# Substitutions in an antibody Fv against an HPr family phosphocarrier protein

The binder covers a patch of β-strands on an HPr family phosphocarrier protein from Gilvimarinus, along with neighbouring loops and part of a helix. This surface mixes exposed backbone, aliphatic side chains and acidic groups.

Target sequence: MPQRTVTIVNRKGLHARSAAKLVALGKELPCKVEIHHCDKRADCTSMMALMMLAAGLGTEICVHAEGERAEDALNAVCQLIEAGFDELNEE

Starting Fv: VH: EVQLVQSGAEVKKPGSSVKVSCKASGGWYRNYVVSWVRQAPGQGLEWMGGIIAIYGVANYAQKFQGRVTITADESTSTAYMELSSLRSEDTAVYYCARKGLIVSSSEPSWGQGTLVTVSS VL: NFMLTQPHSVSESPGKTVTISCTRSSGSIGYNAVYWYQQRPGSAPTTVIYRNNERASGVPDRFSGSIDSSSNSASLTISGLKTEDEADYYCQSYAGTMLNPVFGGGTKLTVL

Structure prediction before any mutation:
Amino acid sequence: MPQRTVTIVNRKGLHARSAAKLVALGKELPCKVEIHHCDKRADCTSMMALMMLAAGLGTEICVHAEGERAEDALNAVCQLIEAGFDELNEE
Amino acid sequence: EVQLVQSGAEVKKPGSSVKVSCKASGGWYRNYVVSWVRQAPGQGLEWMGGIIAIYGVANYAQKFQGRVTITADESTSTAYMELSSLRSEDTAVYYCARKGLIVSSSEPSWGQGTLVTVSS
Amino acid sequence: NFMLTQPHSVSESPGKTVTISCTRSSGSIGYNAVYWYQQRPGSAPTTVIYRNNERASGVPDRFSGSIDSSSNSASLTISGLKTEDEADYYCQSYAGTMLNPVFGGGTKLTVL
């Protein structure tokens, strides 16, 4: 089961707008992707679960993918996170 | 490859302050954390604090809270660590280390170290 | 917060394999990435392993890193040991964020 640690790099972190982008991506993936922050876990298609992770700037999270084309799904999710949910130029 | 070049050795009296610089040559450190780590003679590595350079967001080890200030200057690609109220046990080599926030830049690099000697 | 515990020293003969452990006292070792640094006497640390098992640039493939959830530890393994590997080795991880690194106490490797 592929997994990768990544860091939240946008100032506002995993907030409503960025979580919505992750949900939108997750709904197009061929497999299940979960975001882990310590003992908390969130399906990447669950807005409420993602918000409850409370992952702010600098937080190290782990992305888990399971199923069909899991490595591709992991790459896509990690790319969105590392791009700061396309909010790096927003203060 | 980015090199971290630190300012030169310092000899300081107790009660004074020291400010050590760390310049990233050959590149800017946007999306990097710069950490300051010291090593007293014969001792291990001791983290003092760090800063996310692009946002100026710093955090400090509780032991140094109130005595250490870490800053970054984007225009010169230089981070600074200032330690105040120096005492003899602050004699150490002070290192900066830089680690990127993304996978492609996540390999840490280290400065050469700056010896700070505190003596009466 | 947690501690990372390393053996104070290890020794082994040239050509053999040594493993240096790094045990996390609370929370899973898998929560945060683990890094390994080499420090030769009189020199600054250099990175040998980052992100648990990735070798840094220029590090020989006889260096490897691993994670073991059952013992809640990370390990640095050096095979084909050479006298030039004699150094202090430090593990490092994070307590939640990259602005809160935790260092192990260091291990002196002697090559006899």

Binder residues are marked HC (heavy chain) or LC (light chain), and numbering is sequential along each chain rather than by an antibody scheme. All structures and binding outcomes here are computed predictions, untested by experiment.

In the starting design, our first lead, HC CDR-H2 lies against target V9, R11 and L57, while CDR-H3 reaches target V9 and E82. The LC covers target T7, C38, D39, G58 and E60.

## HC I102->L and LC Y31->S

Versus the current lead, the mutant with HC I102->L and LC Y31->S is probably the weaker binder. In the lead, HC I102 rests on target E82, and the LC Y31 ring lies against target C38 and D39. Serine would cover less of that loop, but the mutant cannot be placed reliably, and neither substitution can be blamed alone.

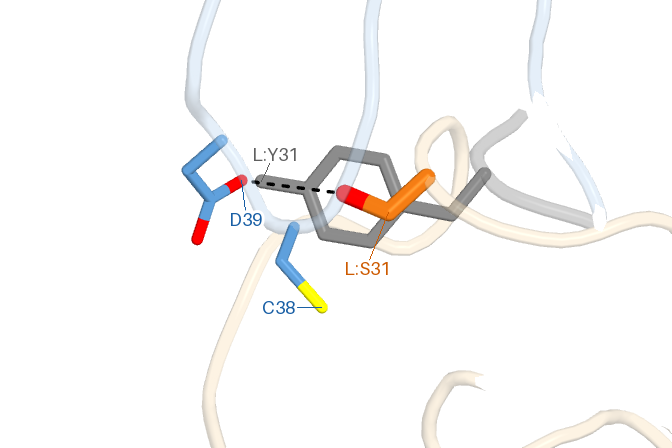
LC Y31->S beside target C38 and D39, with the old side chain gray, the new one orange and target residues blue. Here and below, any dashes link polar atoms that lie close in one sampled model; the discussion ignores those that don't recur across predictions.

## HC L101->N

The HC L101->N substitution is predicted to compromise affinity. This CDR-H3 leucine makes a hydrophobic contact with target V9. The mutant's position is uncertain, but a polar amide is presumably a poor partner for valine's methyl groups.

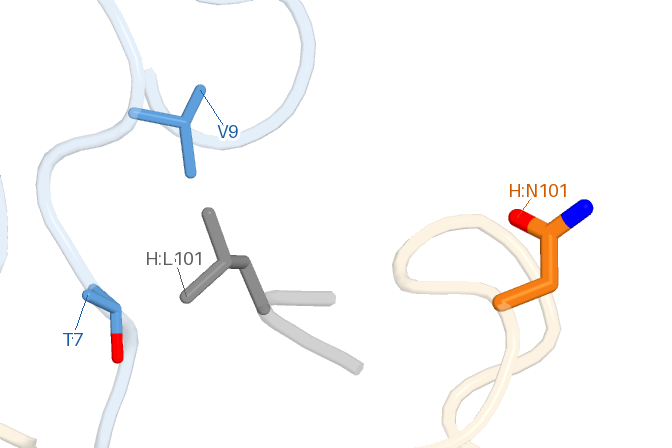
HC L101->N laid onto the lead's pose, with target T7 and V9.

## LC N32->K

The expected effect of LC N32->K is to reduce binding. The CDR-L1 asparagine hydrogen-bonds to target E60. Lysine might seem a natural partner for glutamate, yet no dependable complex emerges. It may be too long for a place where a short amide fits.

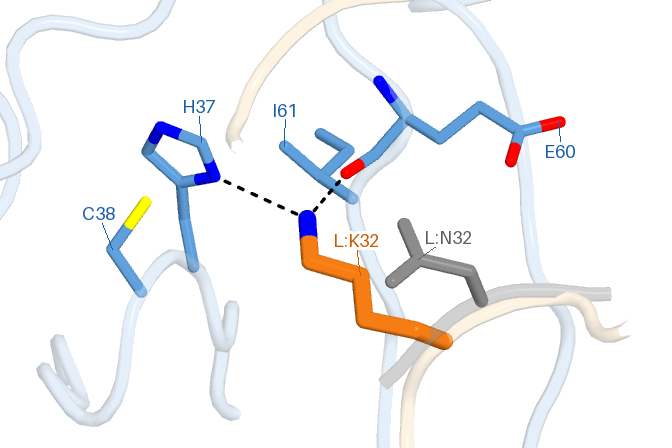
LC N32->K with target H37, C38, E60 and I61.

## HC Y55->L

Against the current lead, the HC Y55->L mutant is probably a far weaker binder. This CDR-H2 tyrosine hydrogen-bonds to the backbone of target V9 and lies against target R11 and L57. The mutant's geometry is unresolved, but leucine has neither the hydroxyl nor the broad ring, which plausibly explains the large loss.

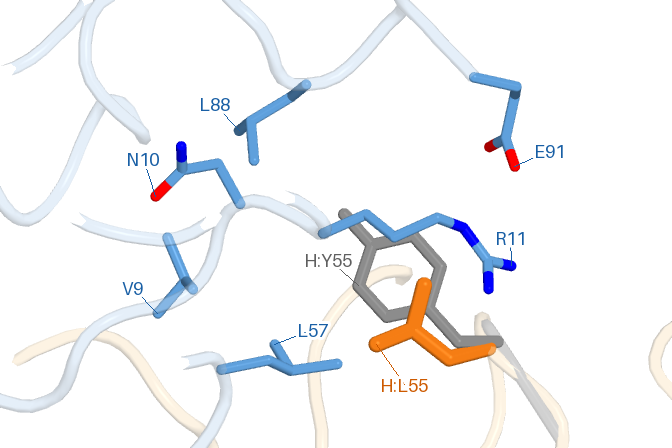
HC Y55->L laid onto the lead's pose, with target V9, N10, R11, L57, L88 and E91.

## HC R30->K and HC I102->V

Together, HC R30->K and HC I102->V leave predicted affinity about the same. HC R30, in CDR-H1, only grazes target L88 and N89, and lysine finds no lasting contact. At HC 102, valine rests on target E82 as isoleucine does. Little changes at the interface, and the starting design remains the lead.

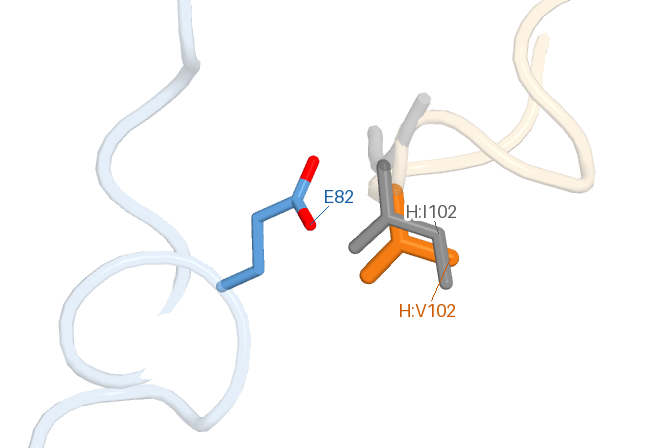
HC I102->V beside target E82.

## HC I102->L and LC A33->S

The computed effect of HC I102->L with LC A33->S is to improve binding greatly. HC L102 stays against target E82. LC S33 keeps alanine's backbone hydrogen bond to target E60 and adds a bond from its hydroxyl. Elsewhere, the HC Y55 backbone gains a hydrogen bond to target R11.

A small donor beside a carboxylate is an attractive explanation, although the paired change does not isolate it. Both substitutions are carried forward in the new lead.

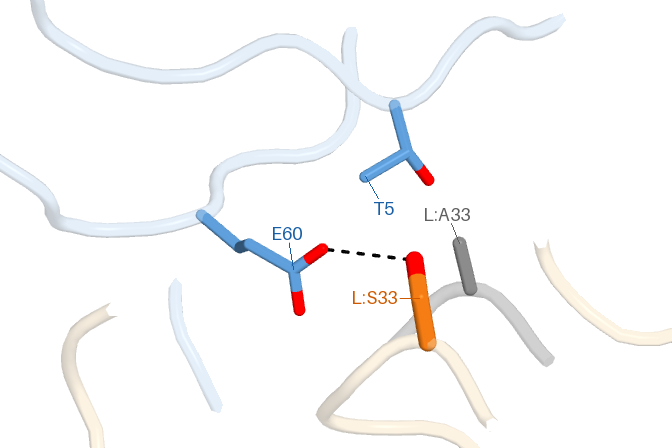
LC A33->S with target T5 and E60.

## LC S33->V

Compared with the current lead, the LC S33->V mutant is expected to bind more weakly. Valine retains the backbone bond to target E60 and touches target T5, but the side-chain hydrogen bond disappears. The added nonpolar contact apparently cannot make up for the hydroxyl.

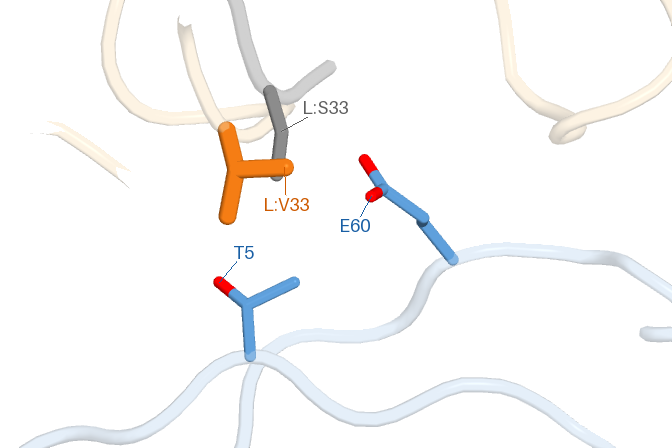
LC S33->V with target T5 and E60.

## LC R51->I

The LC R51->I substitution lowers modelled affinity. This CDR-L2 arginine hydrogen-bonds to the backbone of target T5, whereas isoleucine, shorter and without a side-chain donor, makes no persistent contact. The backbone bond from HC V103 to target E82 also goes, suggesting that the effect spreads to the other chain.

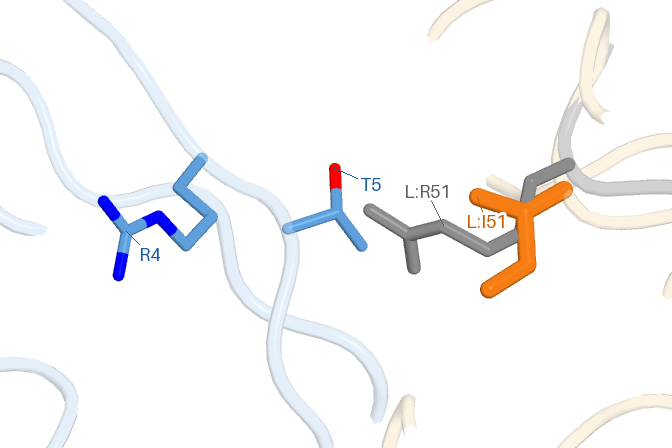
LC R51->I with target R4 and T5.

## LC S33->P and LC E54->Q

The predicted effect of LC S33->P with LC E54->Q is a sharp reduction in binding. In the lead, LC S33 engages target E60 through backbone and side chain, while LC E54 has no stable target partner. Proline lacks both the backbone NH and the hydroxyl, making it the likelier culprit. With paired substitutions and no trustworthy mutant structure, that remains an inference.

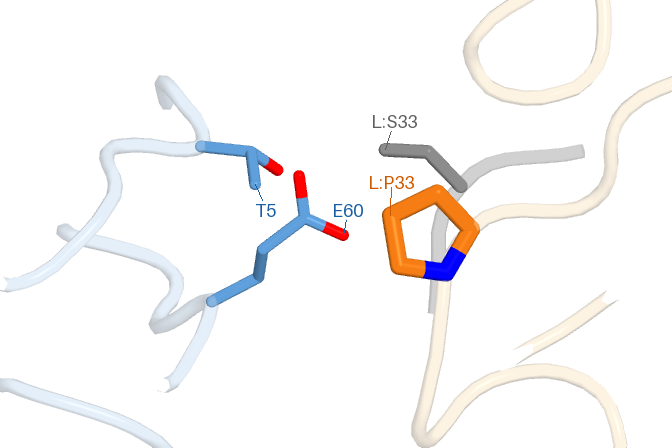
LC S33->P with target T5 and E60.

## LC Y94->R

Versus the current lead, the LC Y94->R mutant is probably much the weaker binder. This CDR-L3 tyrosine only brushes target E60, and the mutant has no well-defined placement, so the contacts do not explain the size of the loss. The ring may help support its own loop.

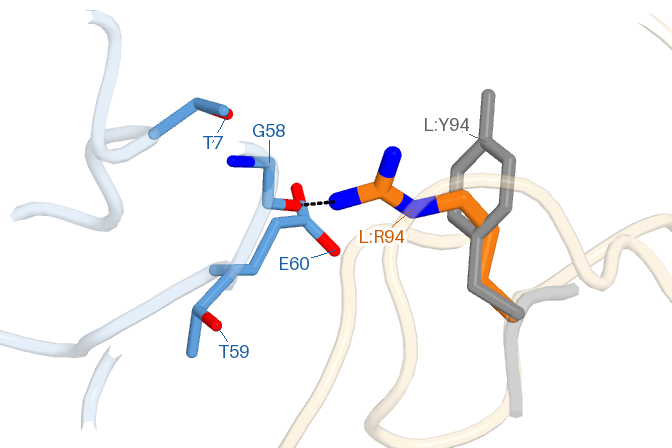
LC Y94->R with target T7, G58, T59 and E60.

## HC V103->T

The HC V103->T substitution boosts predicted affinity. The CDR-H3 valine hydrogen-bonds to target E82 through its backbone, and threonine keeps that bond while adding another through its side chain. Exchanging a methyl for a hydroxyl seems to supply a donor with little change in shape. This mutant becomes the current lead.

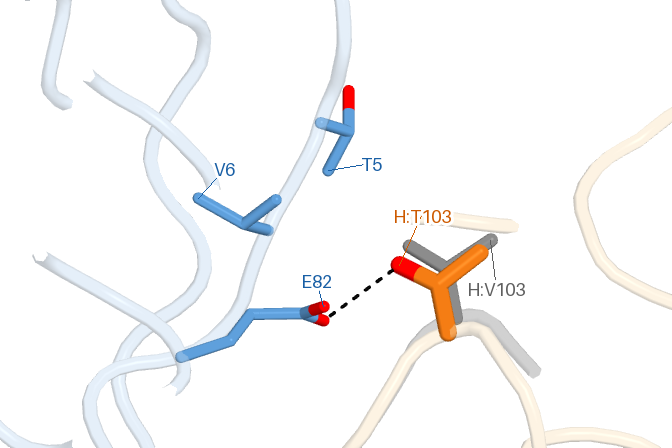
HC V103->T with target T5, V6 and E82.

## HC L101->I

Relative to the current lead, HC L101->I is computed to reduce binding. Leucine here spans target T7 and V9, while isoleucine reaches only V9. Meanwhile, LC T97 trades packing against target G58 for a hydrogen bond to its backbone. Branching nearer the main chain appears to fit this patch less well.

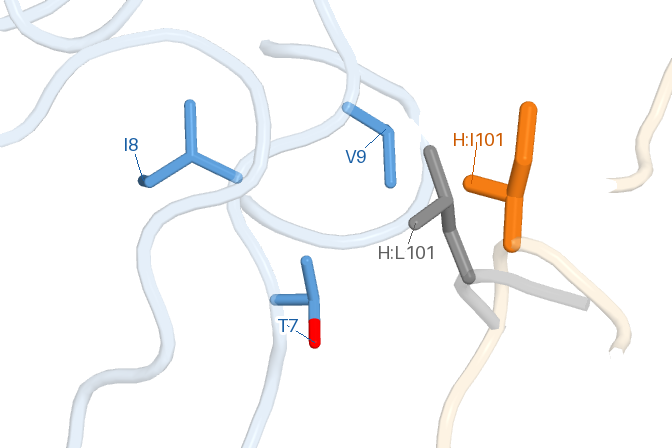
HC L101->I with target T7, I8 and V9.

## HC L102->Q

The HC L102->Q mutant is probably about as good a binder as the current lead. Glutamine lies against target E82, as leucine does, and also hydrogen-bonds to its backbone. The cost of stripping water from the amide may cancel that gain. The lead keeps leucine.

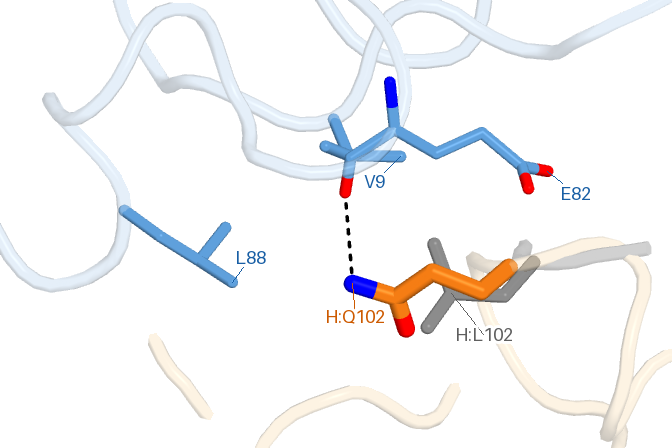
HC L102->Q with target V9, E82 and L88.

## HC L102->M and LC R51->Y

Combining HC L102->M with LC R51->Y severely compromises predicted affinity. At HC 102, the contact moves from target E82 to L88. At LC 51, the hydrogen bond to the target T5 backbone gives way to a glancing contact with target E60. Either change could contribute, and this mutant cannot separate them.

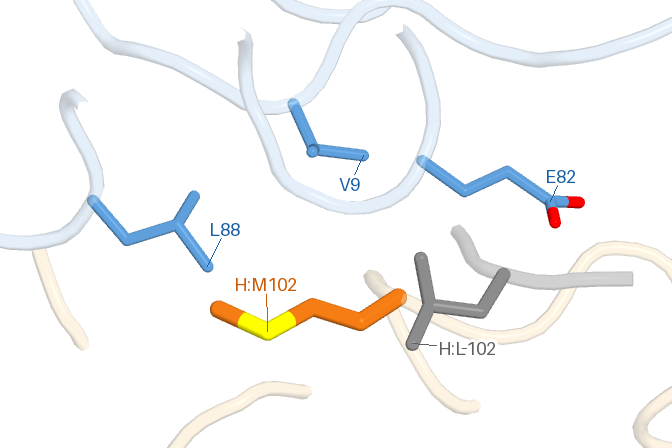
HC L102->M with target V9, E82 and L88.

## LC R51->P

The modelled effect of LC R51->P is a large drop in binding. Proline loses arginine's bond to the target T5 backbone and holds no contact in its place. HC T103 also loses its backbone and side-chain bonds to target E82. As with isoleucine, removing this arginine seems to unsettle CDR-H3, and proline may additionally distort CDR-L2.

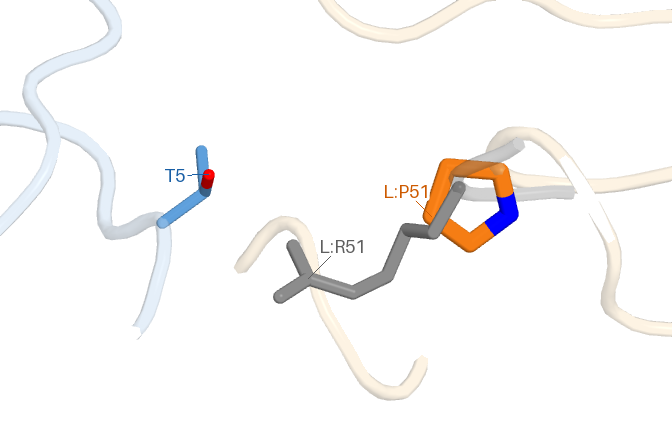
LC R51->P beside target T5.

## LC M98->V

Versus the current lead, the LC M98->V mutant is probably the stronger binder. This CDR-L3 position keeps its backbone-to-backbone hydrogen bond with target G58. Methionine lies against target T7 and E60, whereas valine sits on G58, and LC T97 gives up its own packing there.

Farther away, HC Y55 gains packing and a hydrogen bond with target E91, and HC T103 settles against target E82. The compact side chain may let the whole Fv seat better. The substitution is carried forward.

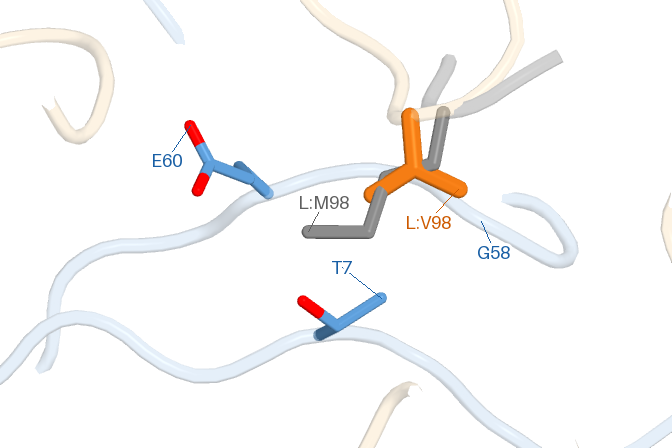
LC M98->V with target T7, G58 and E60.

## The design with HC I102->L, HC V103->T, LC A33->S and LC M98->V

This last mutant is the best design overall, and it is predicted to bind far better than the start, with a confidently modelled interface.

Final Fv: VH: EVQLVQSGAEVKKPGSSVKVSCKASGGWYRNYVVSWVRQAPGQGLEWMGGIIAIYGVANYAQKFQGRVTITADESTSTAYMELSSLRSEDTAVYYCARKGLLTSSSEPSWGQGTLVTVSS VL: NFMLTQPHSVSESPGKTVTISCTRSSGSIGYNSVYWYQQRPGSAPTTVIYRNNERASGVPDRFSGSIDSSSNSASLTISGLKTEDEADYYCQSYAGTVLNPVFGGGTKLTVL

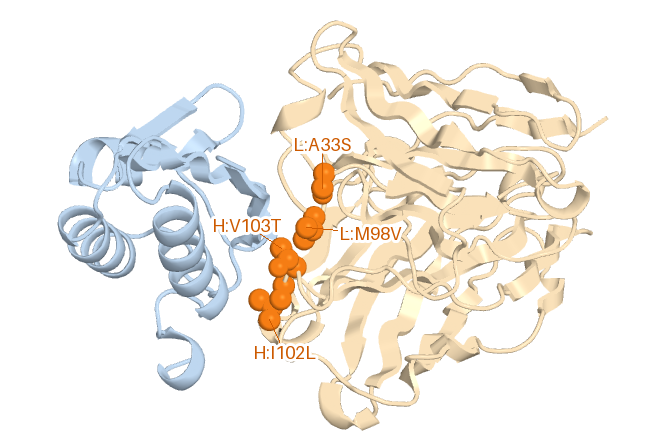
The whole final complex, with the target pale blue, the binder pale orange and side chains that differ from the start as orange spheres.

## What this target wants from a binder

The predictions favor small, neutral hydrogen-bond donors at the target's glutamates: LC N32 and S33 at E60, and HC T103 at E82. Positive charge near target E60 is no shortcut, since lysine at LC 32 and arginine at LC 94 both lower predicted affinity. Backbone bonds from LC S33, G96 and V98 hold the target strand around G58 and E60, with compact valine preferred to methionine at LC 98.

Along the target stretch from T5 to R11, the predictions favor reach and shape: arginine at LC 51 to meet the backbone, leucine at HC 101 across T7 and V9, and tyrosine at HC 55 for both packing and hydrogen bonding. Tyrosine is also worth keeping at LC 94. HC 102 appears more tolerant, accepting aliphatic or amide side chains that stay against target E82.

The changes to avoid, on these predictions, are those that strip a donor or ring from the favored positions, alter the leucine at HC 101, or put proline at LC 51 and probably at LC 33.